# Side-chain swaps in a minibinder against a bacterial S1 motif domain-containing protein

Target sequence: MNEISDLQPGILLEGVVTNVAAFGAFVDIGVHQDGLAHIFALADKFVKDPHTVVKVGQVVKVKVLEVDERRKRIALMMRLADTPAPQT

Starting binder: SNEEGLTPSEREERRMGRIAILTWSIMEVVLGSRRLYRRVRRAARRGDKRRLARILKRILLEDPELREEVDFLERNIDIIFENFQQIYEILDRQ

Predicted structure:
Amino acid sequence: MNEISDLQPGILLEGVVTNVAAFGAFVDIGVHQDGLAHIFALADKFVKDPHTVVKVGQVVKVKVLEVDERRKRIALMMRLADTPAPQT
Amino acid sequence: SNEEGLTPSEREERRMGRIAILTWSIMEVVLGSRRLYRRVRRAARRGDKRRLARILKRILLEDPELREEVDFLERNIDIIFENFQQIYEILDRQ
């Protein structure tokens, strides 16, 4: 997974938060473009301020919501699973 | 049709992602203009959805890459308006 063209909606990835803005968190997911976890997609509940949910450098799990390859924009959901999966 | 391969939940997630990308694109324009920043802020703070929609539609129409999104903006104006209100609440506290 090295290119934005390798992404598809629904894929689960790990990434690193690179910046936190008023409208969401930017996350490096291993392609040449950061994705944005928009403020309404940072958690399951209402978020008053993204800075209270995430910090720069934090490793997060994200789901790809949509990819606009032409505009090089990736929408992410930073929604952690409610149910832990067993490791096998 | 691509609809056959998507559940209602997956379709809603794709819609949410498209809304997020559109909002992101608009915010880049708005944050680059002191005039637009203030006009959008005023409409959002006053709860003036109709005025906000007109401002955002004009932004989209003036950008060759965004003008195709006008119909999508109009179909989703309720949630987009709420997003802008939330964003400006945060910006005002910083």

Every structure and binding outcome here was computed, and none was measured in an experiment.

## W24→M

The W24→M variant was built from the starting design and was predicted to be a far weaker binder. In the binder's helix 1, W24 had rested against target F23, F26, L36 and R73. Methionine kept the last three but lost F23, suggesting that this partly aromatic patch needed the broad indole ring. The starting sequence remained the working design.

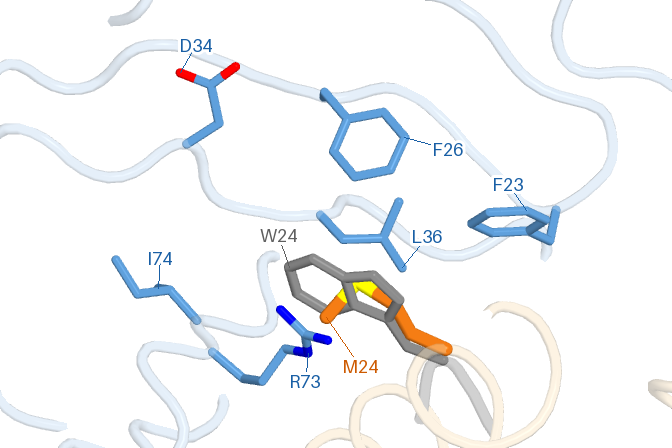
W24→M, with the old side chain in gray, the new one in orange, and target residues including F23, F26, L36 and R73 in blue. Here and below, any dashes link polar atoms that lie close in one sampled model; the text follows the consensus of the predictions, so the two can differ.

## E68→D

The binder bearing E68→D was predicted to stick about as well as the working design. Both acids formed salt bridges from helix 4 to target R70 and R71, so charge apparently mattered more than reach. Elsewhere, binder E13 lost contact with target M77. The swap was not kept.

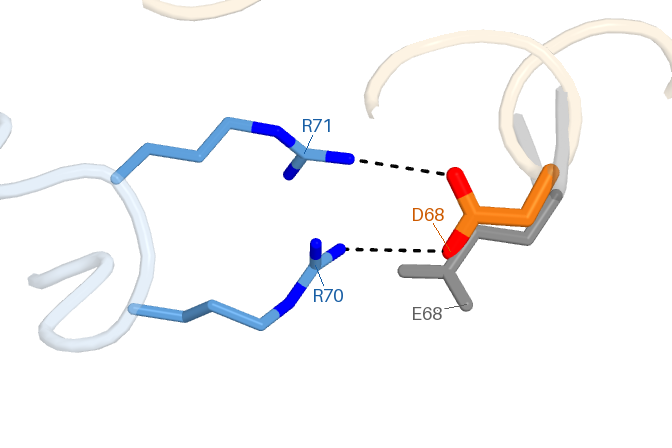
Binder E68→D beside target R70 and R71.

## E65→D

With E65→D, computed binding stayed about level. This binder loop residue kept its backbone hydrogen bond to target R71, and aspartate added a salt bridge to target R70. The extra pairing brought no evident benefit, perhaps because water competes for surface charges. Glutamate stayed.

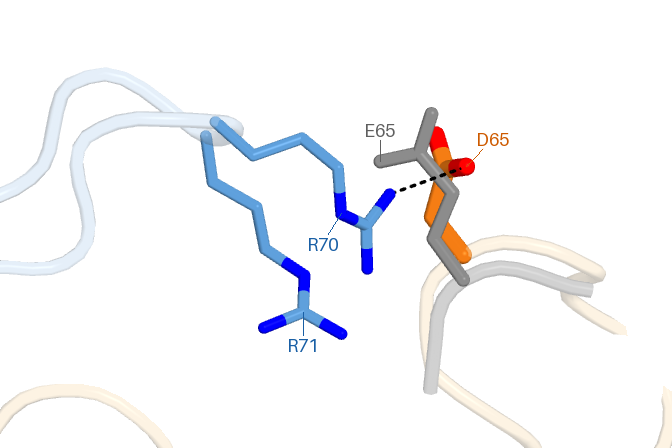
Binder E65→D with target R70 and R71.

## I90→V

The I90→V variant was modelled as neither clearly stronger nor weaker than the working design. On binder helix 4, isoleucine had touched target A22, K48 and D49. The smaller valine exchanged K48 for P50, suggesting that either branched side chain could cover this stretch. Isoleucine was retained.

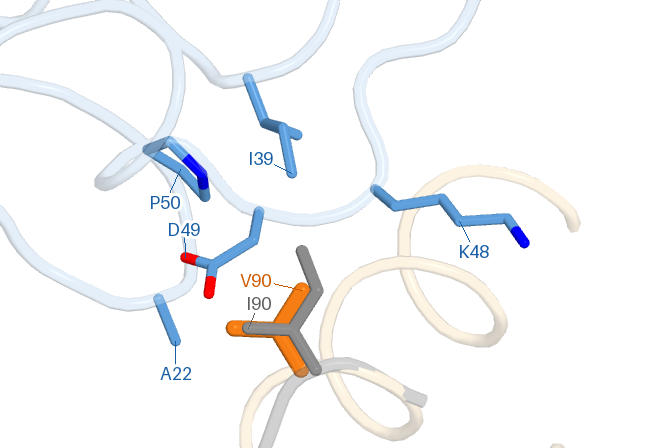
I90→V near target A22, K48, D49 and P50.

## G17→A

The binder bearing G17→A was predicted to hold the target far less well than the working design. Glycine in helix 1 had only grazed target L65, E66 and A75, whereas alanine pressed against L65. Binder N83 also lost target H38, while binder L66 gained contact with target R71. The added methyl may have kept the helix from seating closely, and glycine stayed.

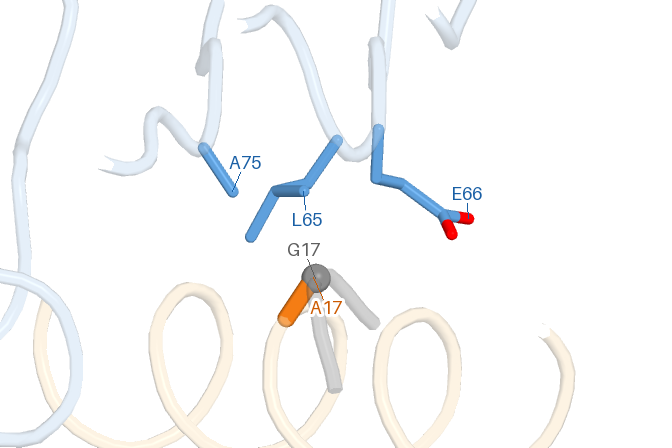
G17→A facing target L65, E66 and A75.

## W24→D

Predicted binding went down with W24→D. Aspartate lost target F23 and F26, stayed against L36 and R73, and formed a salt bridge with that arginine. The new charge pair may explain why the loss was milder than with methionine, but neither replacement made up for the ring. Tryptophan was retained.

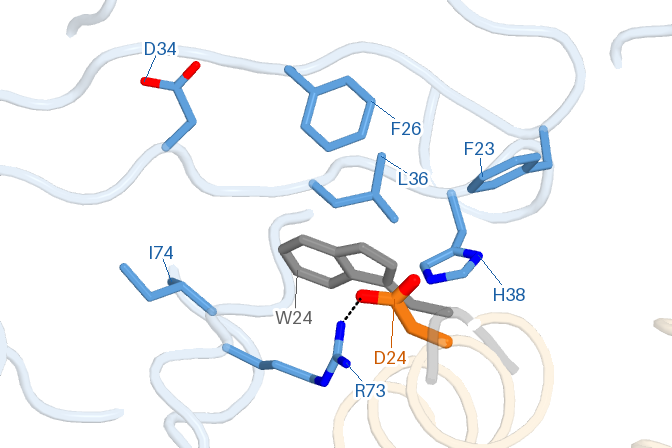
W24→D among target F23, F26, L36 and R73.

## L31→W

The L31→W variant came out as a weaker predicted binder than the working design and was dropped. Leucine in helix 1 had just brushed target F23, and tryptophan made fuller contact with it. That gain did not explain the decline.

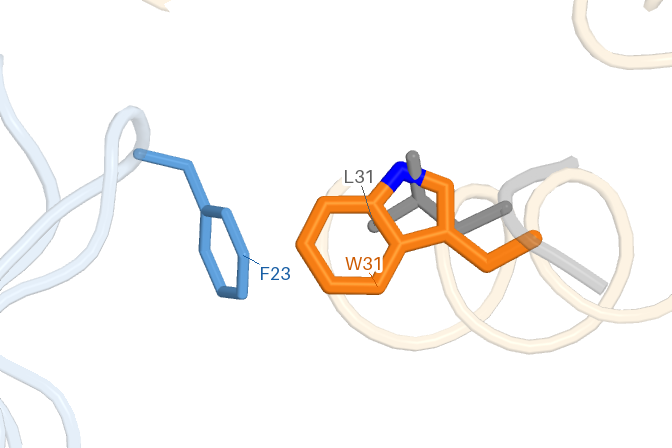
L31→W beside target F23.

## L66→M

Carrying L66→M, the binder was expected to stick about as well as the working design. Both side chains only skimmed target R71 from a binder loop, which probably left little to gain or lose. Binder E13 lost contact with target M77, and the swap was not adopted.

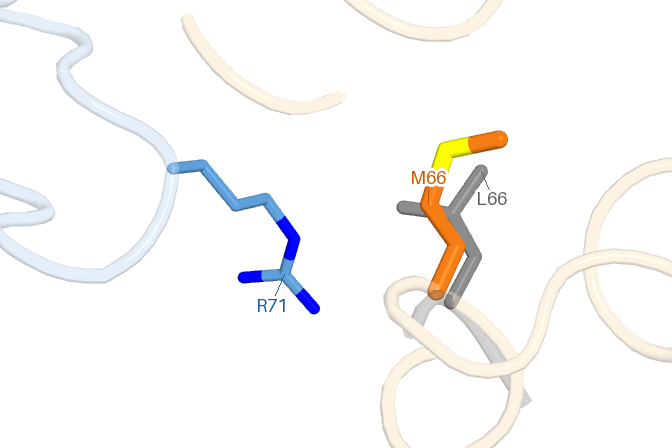
Binder L66→M near target R71.

## I21→K

Computed binding fell sharply with I21→K. Isoleucine in helix 1 had nestled among target E66, D68, R73 and A75. The variant could not be placed reliably on the target, so its contacts were unknown. Despite the nearby acids, the site probably favored a compact nonpolar group against the carbon portions of those residues. Isoleucine stayed.

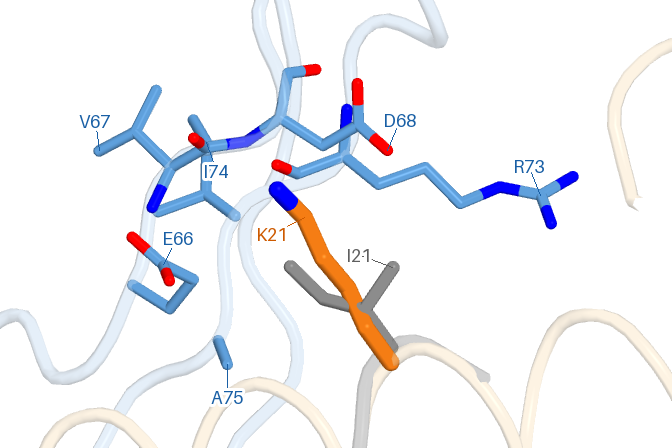
I21→K, laid onto the earlier design's pose, with target E66, D68, R73 and A75.

## I87→T

The I87→T variant was built from the working design and was predicted to be the stronger binder. Threonine preserved the contact from helix 4 to target F23, while binder T23 stopped packing against target H38. A smaller, more polar branched residue may have suited this spot, though the contacts did not account for the gain. This variant became the working design.

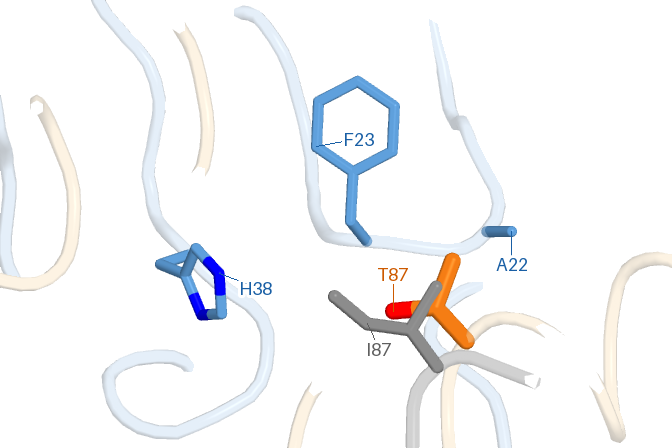
I87→T with target A22, F23 and H38.

## R93→T

The binder bearing R93→T was predicted to stick less well than the new working design. On helix 4, R93 had begun near the like charge of target K48, but in the working design it formed a salt bridge with target D49. Threonine made no lasting target contact, presumably lacking both the reach and the charge. Arginine was kept.

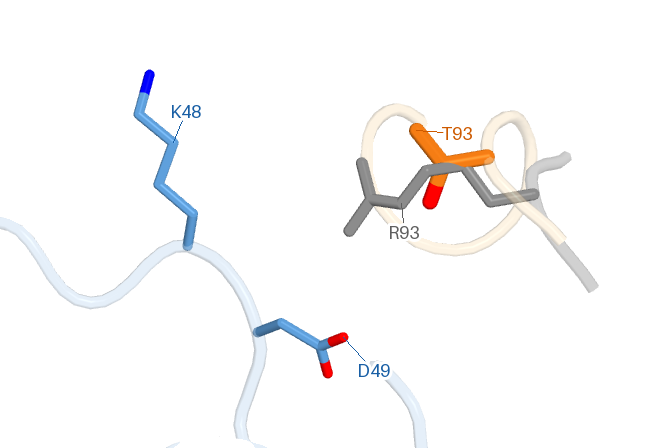
R93→T near target K48 and D49.

## E28→D

With E28→D, modelled binding hardly moved. Aspartate maintained the salt bridge from binder helix 1 to target R73, whose flexible side chain could probably accommodate either acid. The working design kept glutamate.

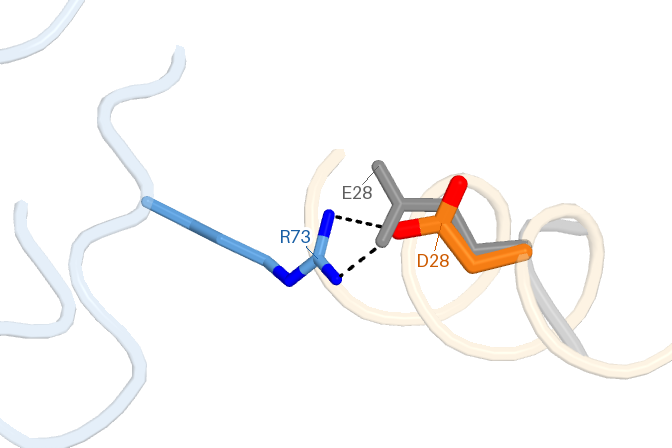
E28→D opposite target R73.

## S25→D

The S25→D variant was about level with the working design in predicted strength. Serine in helix 1 had hydrogen-bonded to target R73. Aspartate formed salt bridges with both R71 and R73 and lay against R71. The cost of stripping water from the charges may have offset those pairings. Serine stayed.

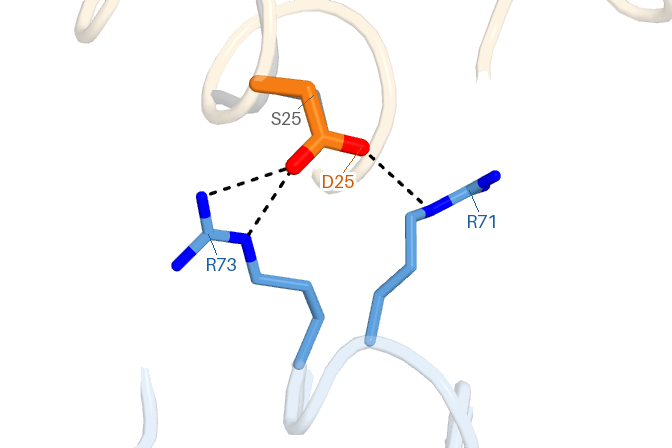
S25→D with target R71 and R73.

## I21→W

The binder bearing I21→W was predicted to stick far worse than the working design. Isoleucine's fit against target E66, D68, R73 and A75 gave way to a complex with no dependable arrangement. Together with the lysine result, this suggested a site too tight for a longer or bulkier residue, whether charged or hydrophobic. The swap was discarded.

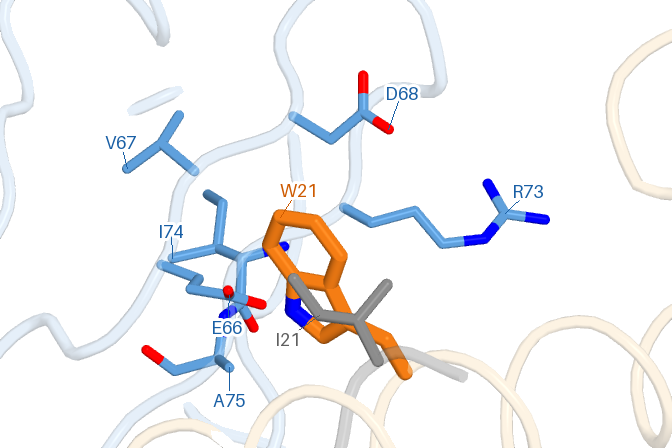
I21→W among target E66, D68, R73 and A75.

## A20→G

Predicted binding was essentially unchanged by A20→G. Alanine in helix 1 had sat against target H38 and F40, while glycine retained only a glancing contact with H38. The methyl group apparently contributed little, although it remained in the working design.

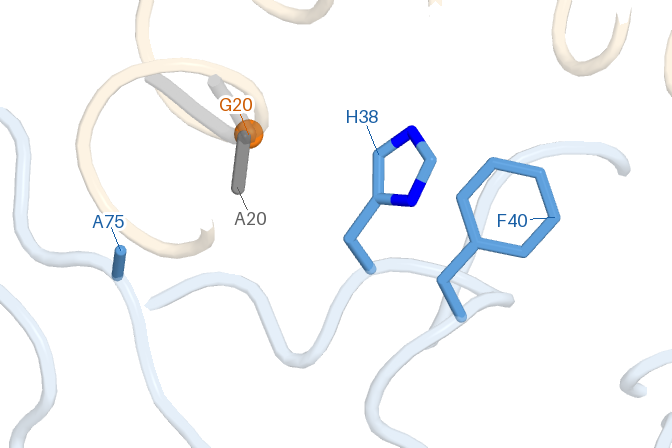
A20→G facing target H38, F40 and A75.

## A20→K

The A20→K variant was computed to be a much weaker binder than the working design. No trustworthy placement emerged to show what became of alanine's contacts with target H38 and F40. Since glycine had been tolerated, the likely problem was fitting a long, charged side chain into a small space. Alanine stayed.

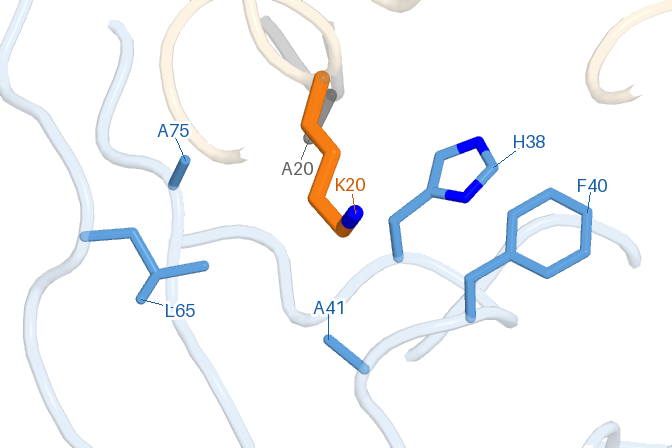
A20→K with target H38, F40, L65 and A75.

## R18→E

Bearing R18→E, the binder was expected to hold on less well than the working design. Arginine in helix 1 had only just reached target E66, and glutamate brought a negative charge up against that acid. Binder Q86 also lost its contact with target I39 and its hydrogen bond to the backbone of target V47. Repulsion may have shifted the binder, and the swap was dropped.

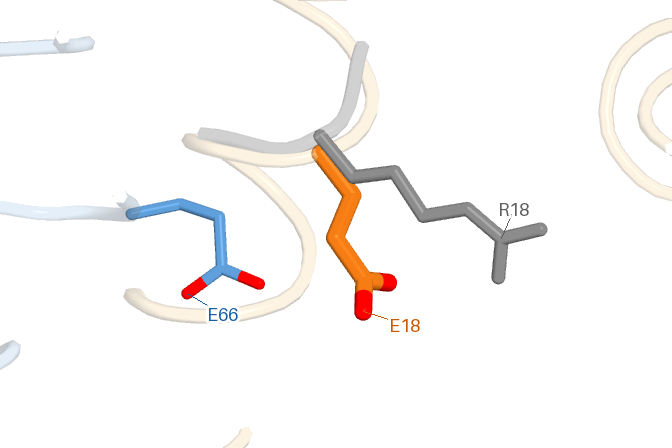
R18→E beside target E66.

## T23→Q

Predicted binding went up with T23→Q. Both residues hydrogen-bonded from helix 1 to target H38, so the contact changes lay elsewhere. Binder I21 gained target I74 and binder W24 gained target G35, while binder E13 and Q86 lost packing against target K63 and F46, respectively. The longer glutamine may have preserved the bond while letting its neighbors settle more closely. The swap was carried forward.

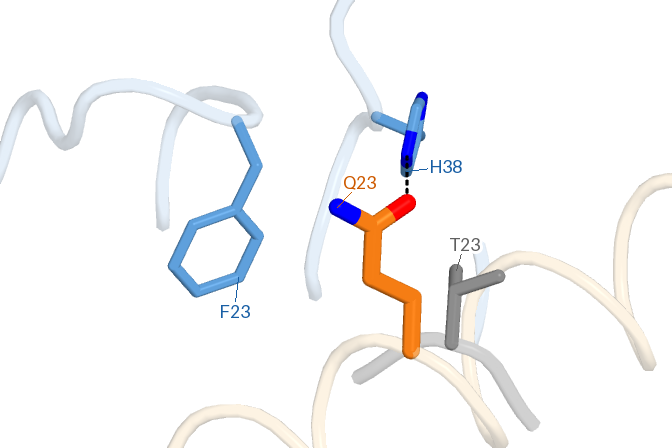
T23→Q with target F23 and H38.

## The design with I87→T and T23→Q

The best design overall combined these two swaps and was predicted to bind far better than the start, with a confidently modelled interface.

Final binder: SNEEGLTPSEREERRMGRIAILQWSIMEVVLGSRRLYRRVRRAARRGDKRRLARILKRILLEDPELREEVDFLERNIDIIFENFQQTYEILDRQ

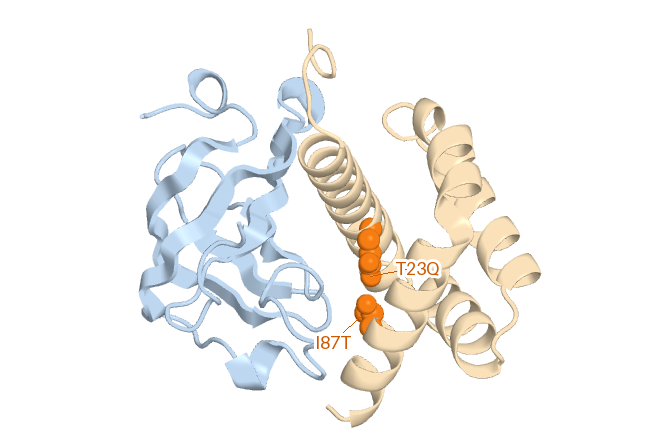
The whole final complex, with the target in pale blue, the binder in pale orange, and the side chains from I87→T and T23→Q as orange spheres.

## What the predictions favored

The predictions favored a closely fitted binder helix 1. That meant tryptophan at 24 over target F23, F26 and L36, a compact hydrophobe such as isoleucine at 21, glycine at 17, and alanine or glycine at 20. Glutamine was preferred at binder position 23, facing target H38, as was threonine at 87 on helix 4, facing target F23.

Around this core, binder acids at 28 and 68 paired with target R73 and with R70 and R71, and either acid length served. Extra salt bridges from binder positions 25 and 65 brought no clear gain. Arginine was favored over the alternatives tried at binder positions 18 and 93, near target E66 and D49.

The binder changes to avoid, on these predictions, were added bulk at 17, 20 or 21, loss of the ring at 24, tryptophan at 31, and an acid facing target E66.